Designing a nanobody against a bacterial glutaredoxin

This site on a Pseudomonadota glutaredoxin poses a problem of mixed chemistry. A stretch of beta strand offers backbone groups for hydrogen bonding, and the helices beside it present a small nonpolar patch ringed by carboxylates and arginines. A binder has to cover that patch while leaving the surrounding polar groups with either water or a suitable partner.

Target sequence: MTRKIEVYIKPGCPFCTAAGRLLKSKGAAWTEIDIAAEPDRREEMIERSGGRRTVPQLFIGDEHVGGFDDLDALDQEGALDRMLAGD

Starting nanobody (VHH): QVQLVESGGGLVQAGGSLRLSCAASESISSFNTMGWFRQAPGPEREFVATIYIRSGNAYYRNSVKGRFTISRDNAKNTVYLQMNNMKPEDTAVYYCAANRGGLSLKAEYWDYWGQGTQVTVSS

Predicted structure:
Amino acid sequence: MTRKIEVYIKPGCPFCTAAGRLLKSKGAAWTEIDIAAEPDRREEMIERSGGRRTVPQLFIGDEHVGGFDDLDALDQEGALDRMLAGD
Amino acid sequence: QVQLVESGGGLVQAGGSLRLSCAASESISSFNTMGWFRQAPGPEREFVATIYIRSGNAYYRNSVKGRFTISRDNAKNTVYLQMNNMKPEDTAVYYCAANRGGLSLKAEYWDYWGQGTQVTVSS
Repeated sequence: MTRKIEVYIKPGCPFCTAAGRLLKSKGAAWTEIDIAAEPDRREEMIERSGGRRTVPQLFIGDEHVGGFDDLDALDQEGALDRMLAGD
Repeated sequence: QVQLVESGGGLVQAGGSLRLSCAASESISSFNTMGWFRQAPGPEREFVATIYIRSGNAYYRNSVKGRFTISRDNAKNTVYLQMNNMKPEDTAVYYCAANRGGLSLKAEYWDYWGQGTQVTVSS
């Protein structure tokens, strides 16, 4: 079962780049949502994340993962591999 | 005025089991995630287990995986932590937490907290 991964980003965002590198190292594919290019998607990000206003914000399916620090912490605990596998 | 109340803590011998309960004052369906953290004497509350309320998907700290199980009962507005094969290093105050936003393994991002319940594992 392949879970859809969405990442809200802005151009020049170092943590957005770091999130992408981490996902790539796992062999994951993801969709980037550029909130500078599509300003209406900023409000979407805020609503889906329960009020988070910063990028990146990552979603696996409908489950909000958080920002890069959250993604990195999940990886260090071994939980990220399980989230990506969908089981 | 969300209230989370933990229960089920106590003293247990190594190898034993305890089940913690966390009762919420409102429907747990109003939260995206709930979880358990623990604090031993020392610095910070550490992540133990979390569950996405809608999906039931659960994630665990590596040191408890296979021994602890988090679950929820929406009808009772309660989240549980079943702790099996307990070890002295599991000794801590266990806190229930809830979040209307996304998951975080960092305690600082959780919106609502219980008062904690002591769990002591004797060798």

Residues are numbered sequentially along each chain, not by an antibody scheme. All structures and effects described here are predictions from modelling, and none has been checked in the lab.

In the starting model, the binder's CDR2 gathers around target Glu63 and reaches across to Ala79 and Met83. CDR3 hydrogen bonds to target His64 and lies along the helix carrying Asp69, Asp70, Ala73, Leu74 and Glu77, and framework residues also meet Glu77. Each variant is built on the best design so far and compared with it. Mutations are always in the binder.

1. Tyr52 in CDR2 goes to Arg, and Tyr109 in CDR3 goes to Glu. Tyr52 rests against target Glu63 and Met83 and hydrogen bonds to the backbone of His64, while Tyr109 only grazes target Arg52 and Asp70. The result is a large predicted loss. The variant has no reliable modelled pose, so there are no new contacts to read. Losing the well-connected Tyr52 is the obvious suspect, but Glu109 also brings a negative charge near target Asp70, and the effects cannot be separated.

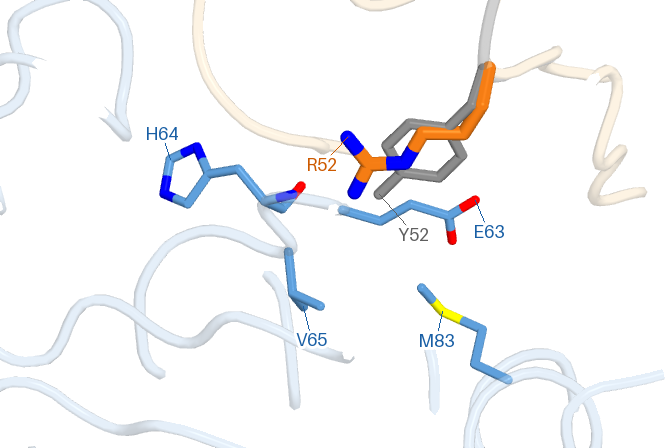
Tyr52 to Arg, laid onto the earlier pose near Glu63, His64, Val65 and Met83, with the old side chain gray, the new one orange and target residues blue. Here and below, any dashes link polar atoms that lie close in one sampled model; the text goes by what most predictions agree on, which may be fewer bonds.

2. Tyr59 to Asn replaces a CDR2 ring that lies against target Ala79 and Met83. This is predicted to weaken binding, and the model no longer places the nanobody with confidence. Asn is shorter and more polar, so it probably cannot cover these nonpolar side chains as the ring does.

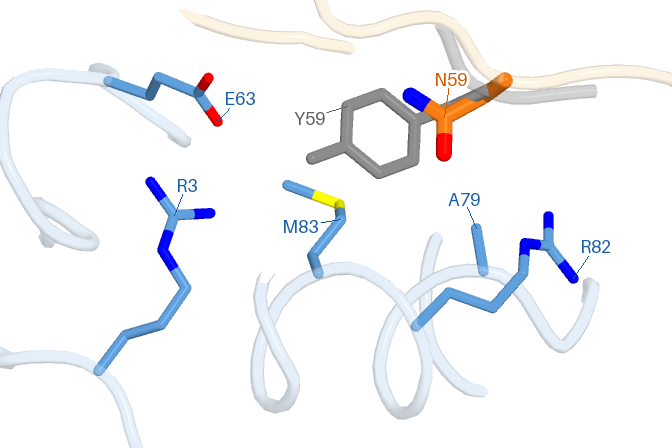
Tyr59 to Asn, with target Arg3, Glu63, Ala79, Arg82 and Met83.

3. Tyr52 to Asp is combined with Tyr59 to Gly. Both rings touch target Met83, with Tyr52 also engaging Glu63 and His64, and Tyr59 covering Ala79. Binding is predicted to weaken sharply, and no dependable pose emerges. The pair removes much of CDR2's packing surface, and Asp52 would put a carboxylate beside target Glu63. Either could contribute, as could the extra flexibility of Gly.

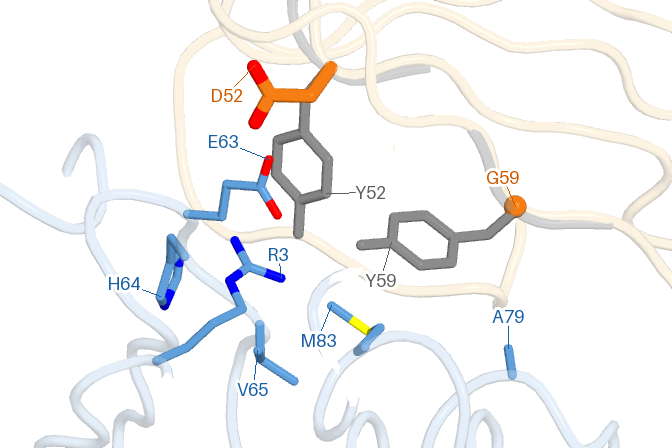
Tyr52 to Asp and Tyr59 to Gly, laid onto the earlier pose near target Arg3, Glu63, His64, Val65, Ala79 and Met83.

4. Tyr52 to Ser is made alone, swapping the ring that contacts target Glu63, His64 and Met83 for a small side chain that still has a hydroxyl. A large predicted loss follows, again with an uncertain pose. This isolates position 52 and shows that a hydroxyl alone is not enough. Tyr probably works because its ring both fills the space and holds the polar group within reach of the target's backbone.

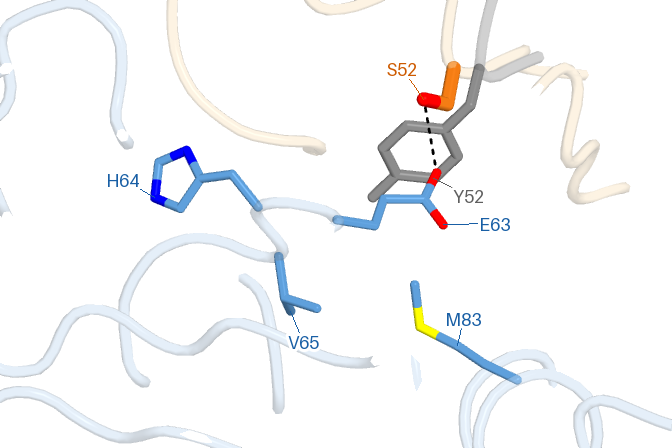
Tyr52 to Ser, with target Glu63, His64, Val65 and Met83.

5. Gly101 to Thr adds a side chain in CDR3, where the glycine makes only glancing contact with target Ser49, Gly50 and His64. Predicted binding is essentially unchanged. Thr101 settles against target Gly50, so there appears to be room for it, but that contact brings no clear benefit. The starting design remains the best so far.

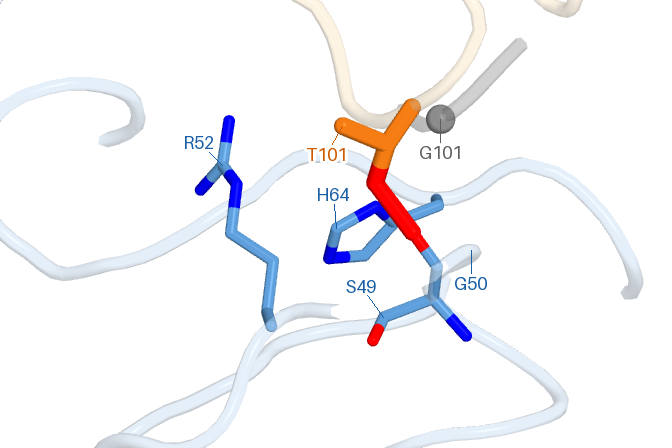
Gly101 to Thr, with target Ser49, Gly50, Arg52 and His64.

6. Tyr52 to Thr comes together with Leu105 to Trp. Tyr52 is the ring against target Glu63, His64 and Met83, and Leu105 in CDR3 sits on the helix at Ala73, Leu74 and Glu77. The combination gives a predicted loss, with no trustworthy pose. Thr lacks the reach of Tyr, which could account for the drop. The loss is milder than with Ser52, but without separate variants we cannot tell whether Trp105 helps or hurts.

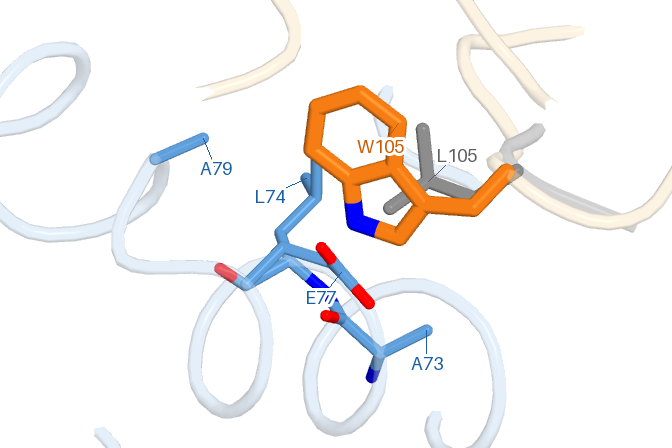
Leu105 to Trp, with target Ala73, Leu74, Glu77 and Ala79.

7. Leu103 to Ile moves a side-chain branch closer to the CDR3 backbone. Leu103 contacts target Leu74 and Met83 and makes a main-chain hydrogen bond with His64. The mutation is predicted to strengthen binding, and this becomes the best design so far. Ile103 keeps Leu74, packs against target Val65, and makes its main-chain bond with Val65 instead. Beta-branched residues favor an extended backbone, so Ile may fit the target's strand better while keeping the contact nonpolar.

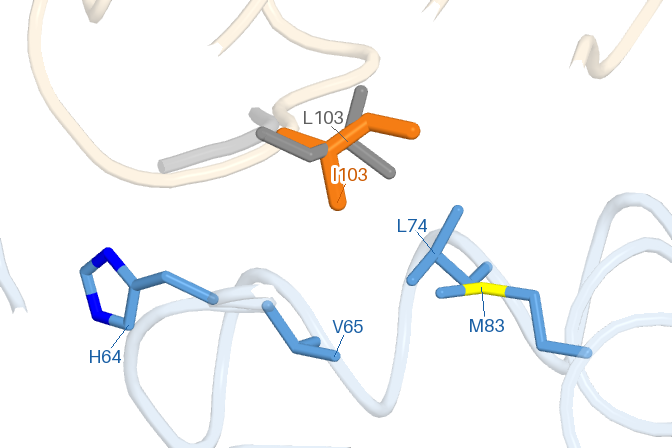
Leu103 to Ile, with target His64, Val65, Leu74 and Met83.

8. Gly101 to Thr is now made with Ile103 in place. Here the glycine lightly brushes target Ser49, Arg52 and His64. This time there is a predicted gain, and Thr101 is carried forward. It packs against target Gly50 and Arg52 and hydrogen bonds to Arg52. Elsewhere, binder Ser55 gains packing with Glu63, Tyr59 bonds to Arg3 and Ile103 reaches Met83, while Leu105 loses Leu74. A plausible reading is that Ile103 positions the loop so that Thr can engage the arginine, which would explain why the same mutation was neutral before.

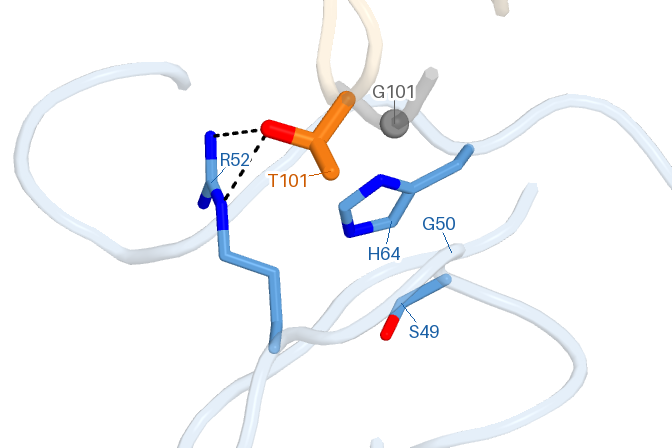
Gly101 to Thr beside target Ser49, Gly50, Arg52 and His64.

9. Asn32 to Gln lengthens a CDR1 side chain that hydrogen bonds to the backbone of target His64. Predicted binding falls steeply. Gln32 bonds to the backbone of target Arg48 and Ser49 instead. Binder Tyr59 picks up a hydrogen bond to Glu63 and Asn62 bonds to Glu77, but Asn62 loses Arg82, Ser55 loses its packing on Glu63, and Ile103 loses its main-chain bond with Val65. With CDR3 as it stands, the longer amide seems to pull the binder away from its fit along the strand.

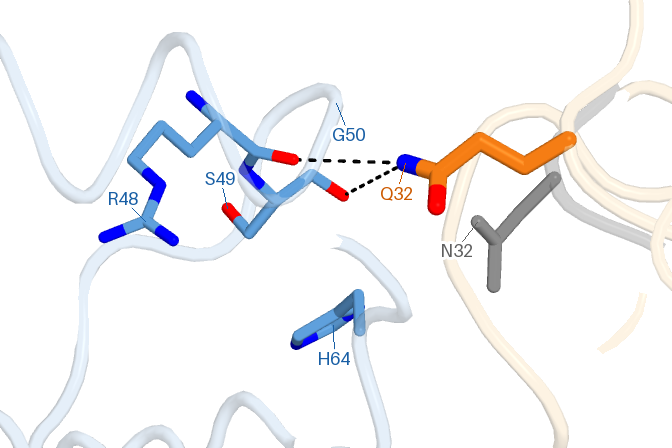
Asn32 to Gln, with target Arg48, Ser49, Gly50 and His64.

10. Lys106 to Arg keeps a positive charge in CDR3, where the lysine now lies against target Ala73 and Glu77. The model predicts a large loss. Arg106 forms a salt bridge with Glu77, while binder Asn62 loses its hydrogen bond to target Arg82. These contacts do not readily explain so big a drop. An added salt bridge need not be a net benefit, since exposed charges are already well solvated.

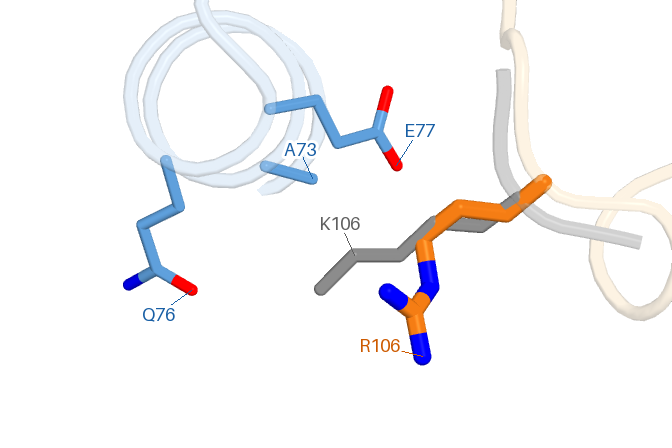
Lys106 to Arg, with target Ala73, Gln76 and Glu77.

11. Ser55 to Arg puts a long cation in CDR2, in place of a small residue that touches and hydrogen bonds to target Glu63. This is predicted to weaken binding greatly, and the pose becomes uncertain. The charge complements Glu63, but Arg is probably too long to reproduce serine's close-range bond, and target Arg3 is nearby to repel it.

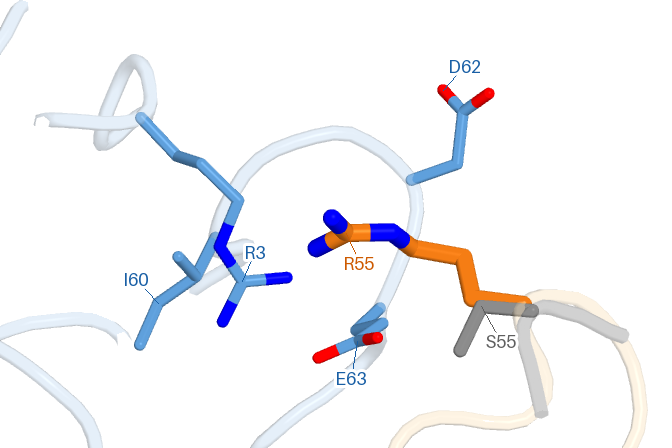
Ser55 to Arg, laid onto the earlier pose near target Arg3, Ile60, Asp62 and Glu63.

12. Asn57 to Gln is paired with Thr101 to Arg. Asn57 in CDR2 lies against target Glu63 and hydrogen bonds to it, while Thr101 contacts Gly50 and bonds to Arg52. Together they give a large predicted loss and no convincing pose. Gln may overshoot Glu63, and Arg101 would face another positive charge in target Arg52, but neither mutation can be blamed individually.

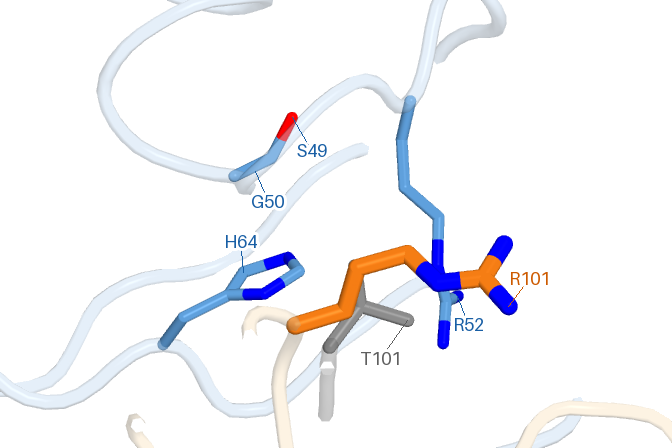
Thr101 to Arg, with target Ser49, Gly50, Arg52 and His64.

13. Tyr52 to His offers a different aromatic ring. In the best design so far, Tyr52 packs against target Glu63 and His64 and still bonds to the His64 backbone. The predicted loss is large, and the model cannot settle on a pose. Aromatic character alone is apparently insufficient. His is shorter and more polar, so it probably cannot supply both tyrosine's packing and its far-reaching hydrogen bond.

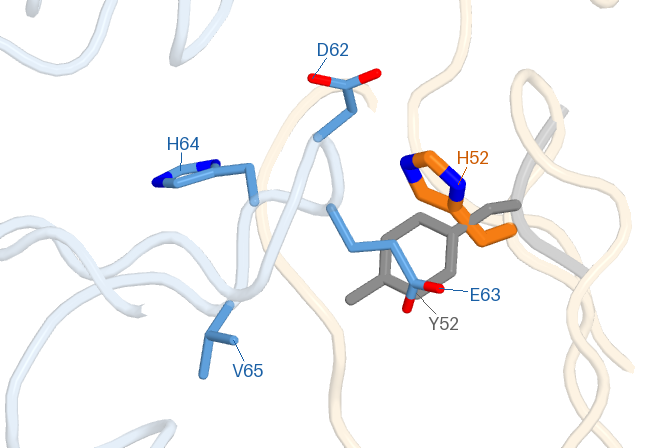
Tyr52 to His, with target Asp62, Glu63, His64 and Val65.

14. Ala58 to Lys changes a CDR2 residue that has no consistent contact with the target. Binding is predicted to become much weaker, with no well-defined pose. Direct contacts offer no explanation. Position 58 lies between binder Asn57 and Tyr59, so an indirect effect on how those neighbors are presented is one possibility.

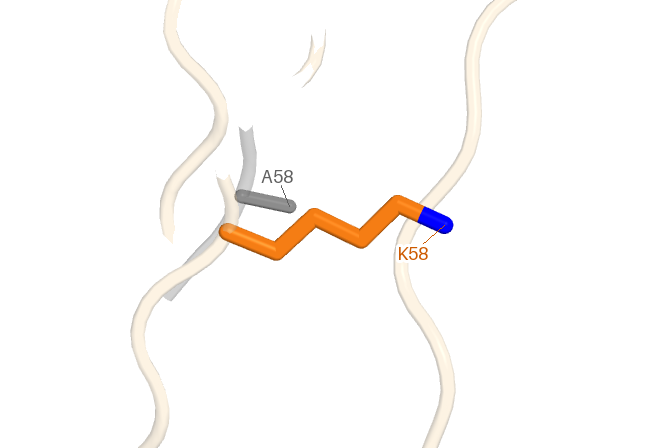
Ala58 to Lys, with no target residue close enough to be drawn.

15. Asn32 to Gln is made together with Ser104 to Leu. Asn32 bonds to the backbone of target His64, and Ser104 in CDR3 now only skims Leu74. The pair gives a large predicted gain, and both are kept in the best design so far. Gln32 bonds to the backbone of target Arg48, and Leu104 lightly touches Leu74 and Met83. Framework Phe47 now packs against target Glu77 and Asn62 hydrogen bonds with it, while Tyr52 loses packing on His64, Ser55 loses packing on Glu63, and Tyr59 loses its bond to Arg3. Gln32 alone was a large predicted loss on the same background, so Leu104 makes the difference when Gln32 is present. Its light contacts hardly explain that, though a nonpolar residue here may help the binder settle differently on the helices. Leu104 is never tried alone, so whether Gln32 contributes is unknown.

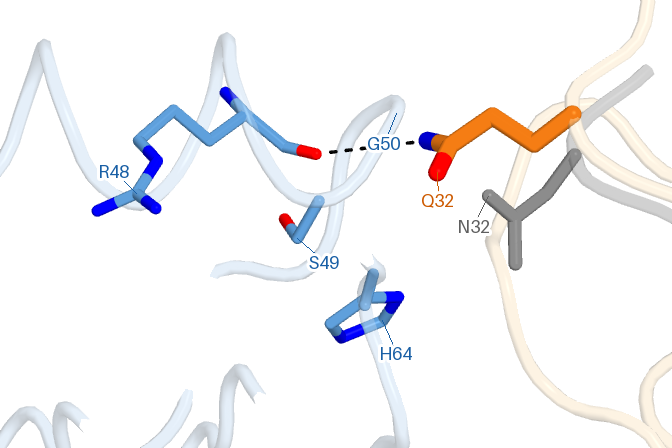
Asn32 to Gln beside target Arg48, Ser49, Gly50 and His64.

16. Leu105 to Val shortens the side chain lying across target Ala73, Leu74 and Glu77. There is no appreciable predicted change, so Leu105 stays. Val105 keeps Ala73 and Leu74 but no longer reaches Glu77. Binder Lys106 gains contact with Ala73 and Tyr109 with Asp69, while Asn62 loses the bond from its backbone to Glu77. Covering the nonpolar pair may be what matters here, and either side chain can do that.

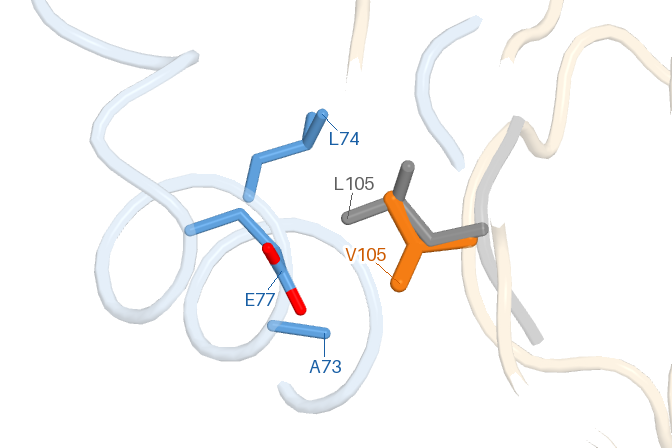
Leu105 to Val, with target Ala73, Leu74 and Glu77.

The best design overall is variant 15, which carries Asn32 to Gln, Gly101 to Thr, Leu103 to Ile and Ser104 to Leu. It is predicted to bind much more strongly than the starting nanobody, and its interface is modelled with confidence.

Final sequence: QVQLVESGGGLVQAGGSLRLSCAASESISSFQTMGWFRQAPGPEREFVATIYIRSGNAYYRNSVKGRFTISRDNAKNTVYLQMNNMKPEDTAVYYCAANRTGILLKAEYWDYWGQGTQVTVSS

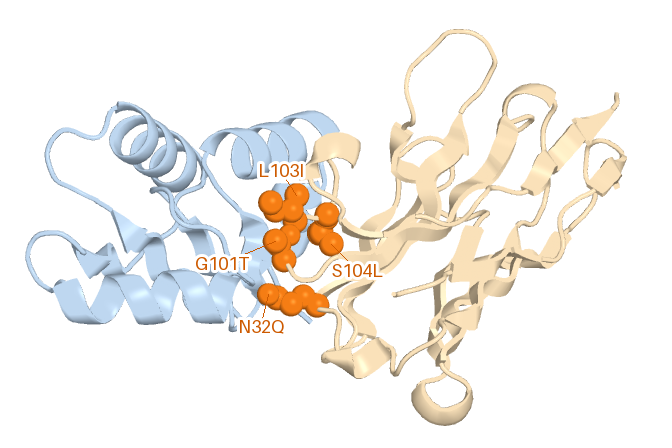
The final complex, with the target pale blue, the binder pale orange and side chains that differ from the start as orange spheres.

For this target, the predictions favor keeping CDR2 intact around target Glu63, His64 and Met83. That means Tyr52 for packing and its bond to the His64 backbone, short polar Ser55 and Asn57 for hydrogen bonds to Glu63, and the Tyr59 ring over Met83. Every variant that replaces one of these is a predicted loss, although Asn57 is only changed as part of a pair.

In CDR3, they favor Thr101 against target Arg52 once Ile103 is present, with the Gly102 backbone bonding to His64. Positions 103 to 105 do best as aliphatic residues: Ile103 along the strand, Leu104 near target Leu74 and Met83, and Leu or Val at 105 over Ala73 and Leu74. Gln32, reaching the backbone of target Arg48, is supported only alongside Leu104.

The predictions argue against shrinking the CDR2 tyrosines and against adding long cations just because the surface has carboxylates. Arg55, Lys58 and even Arg in place of Lys106 each give a large predicted loss. What they favor is close fit, short hydrogen bonds and nonpolar cover, with each mutation judged alongside the rest of the binder's sequence.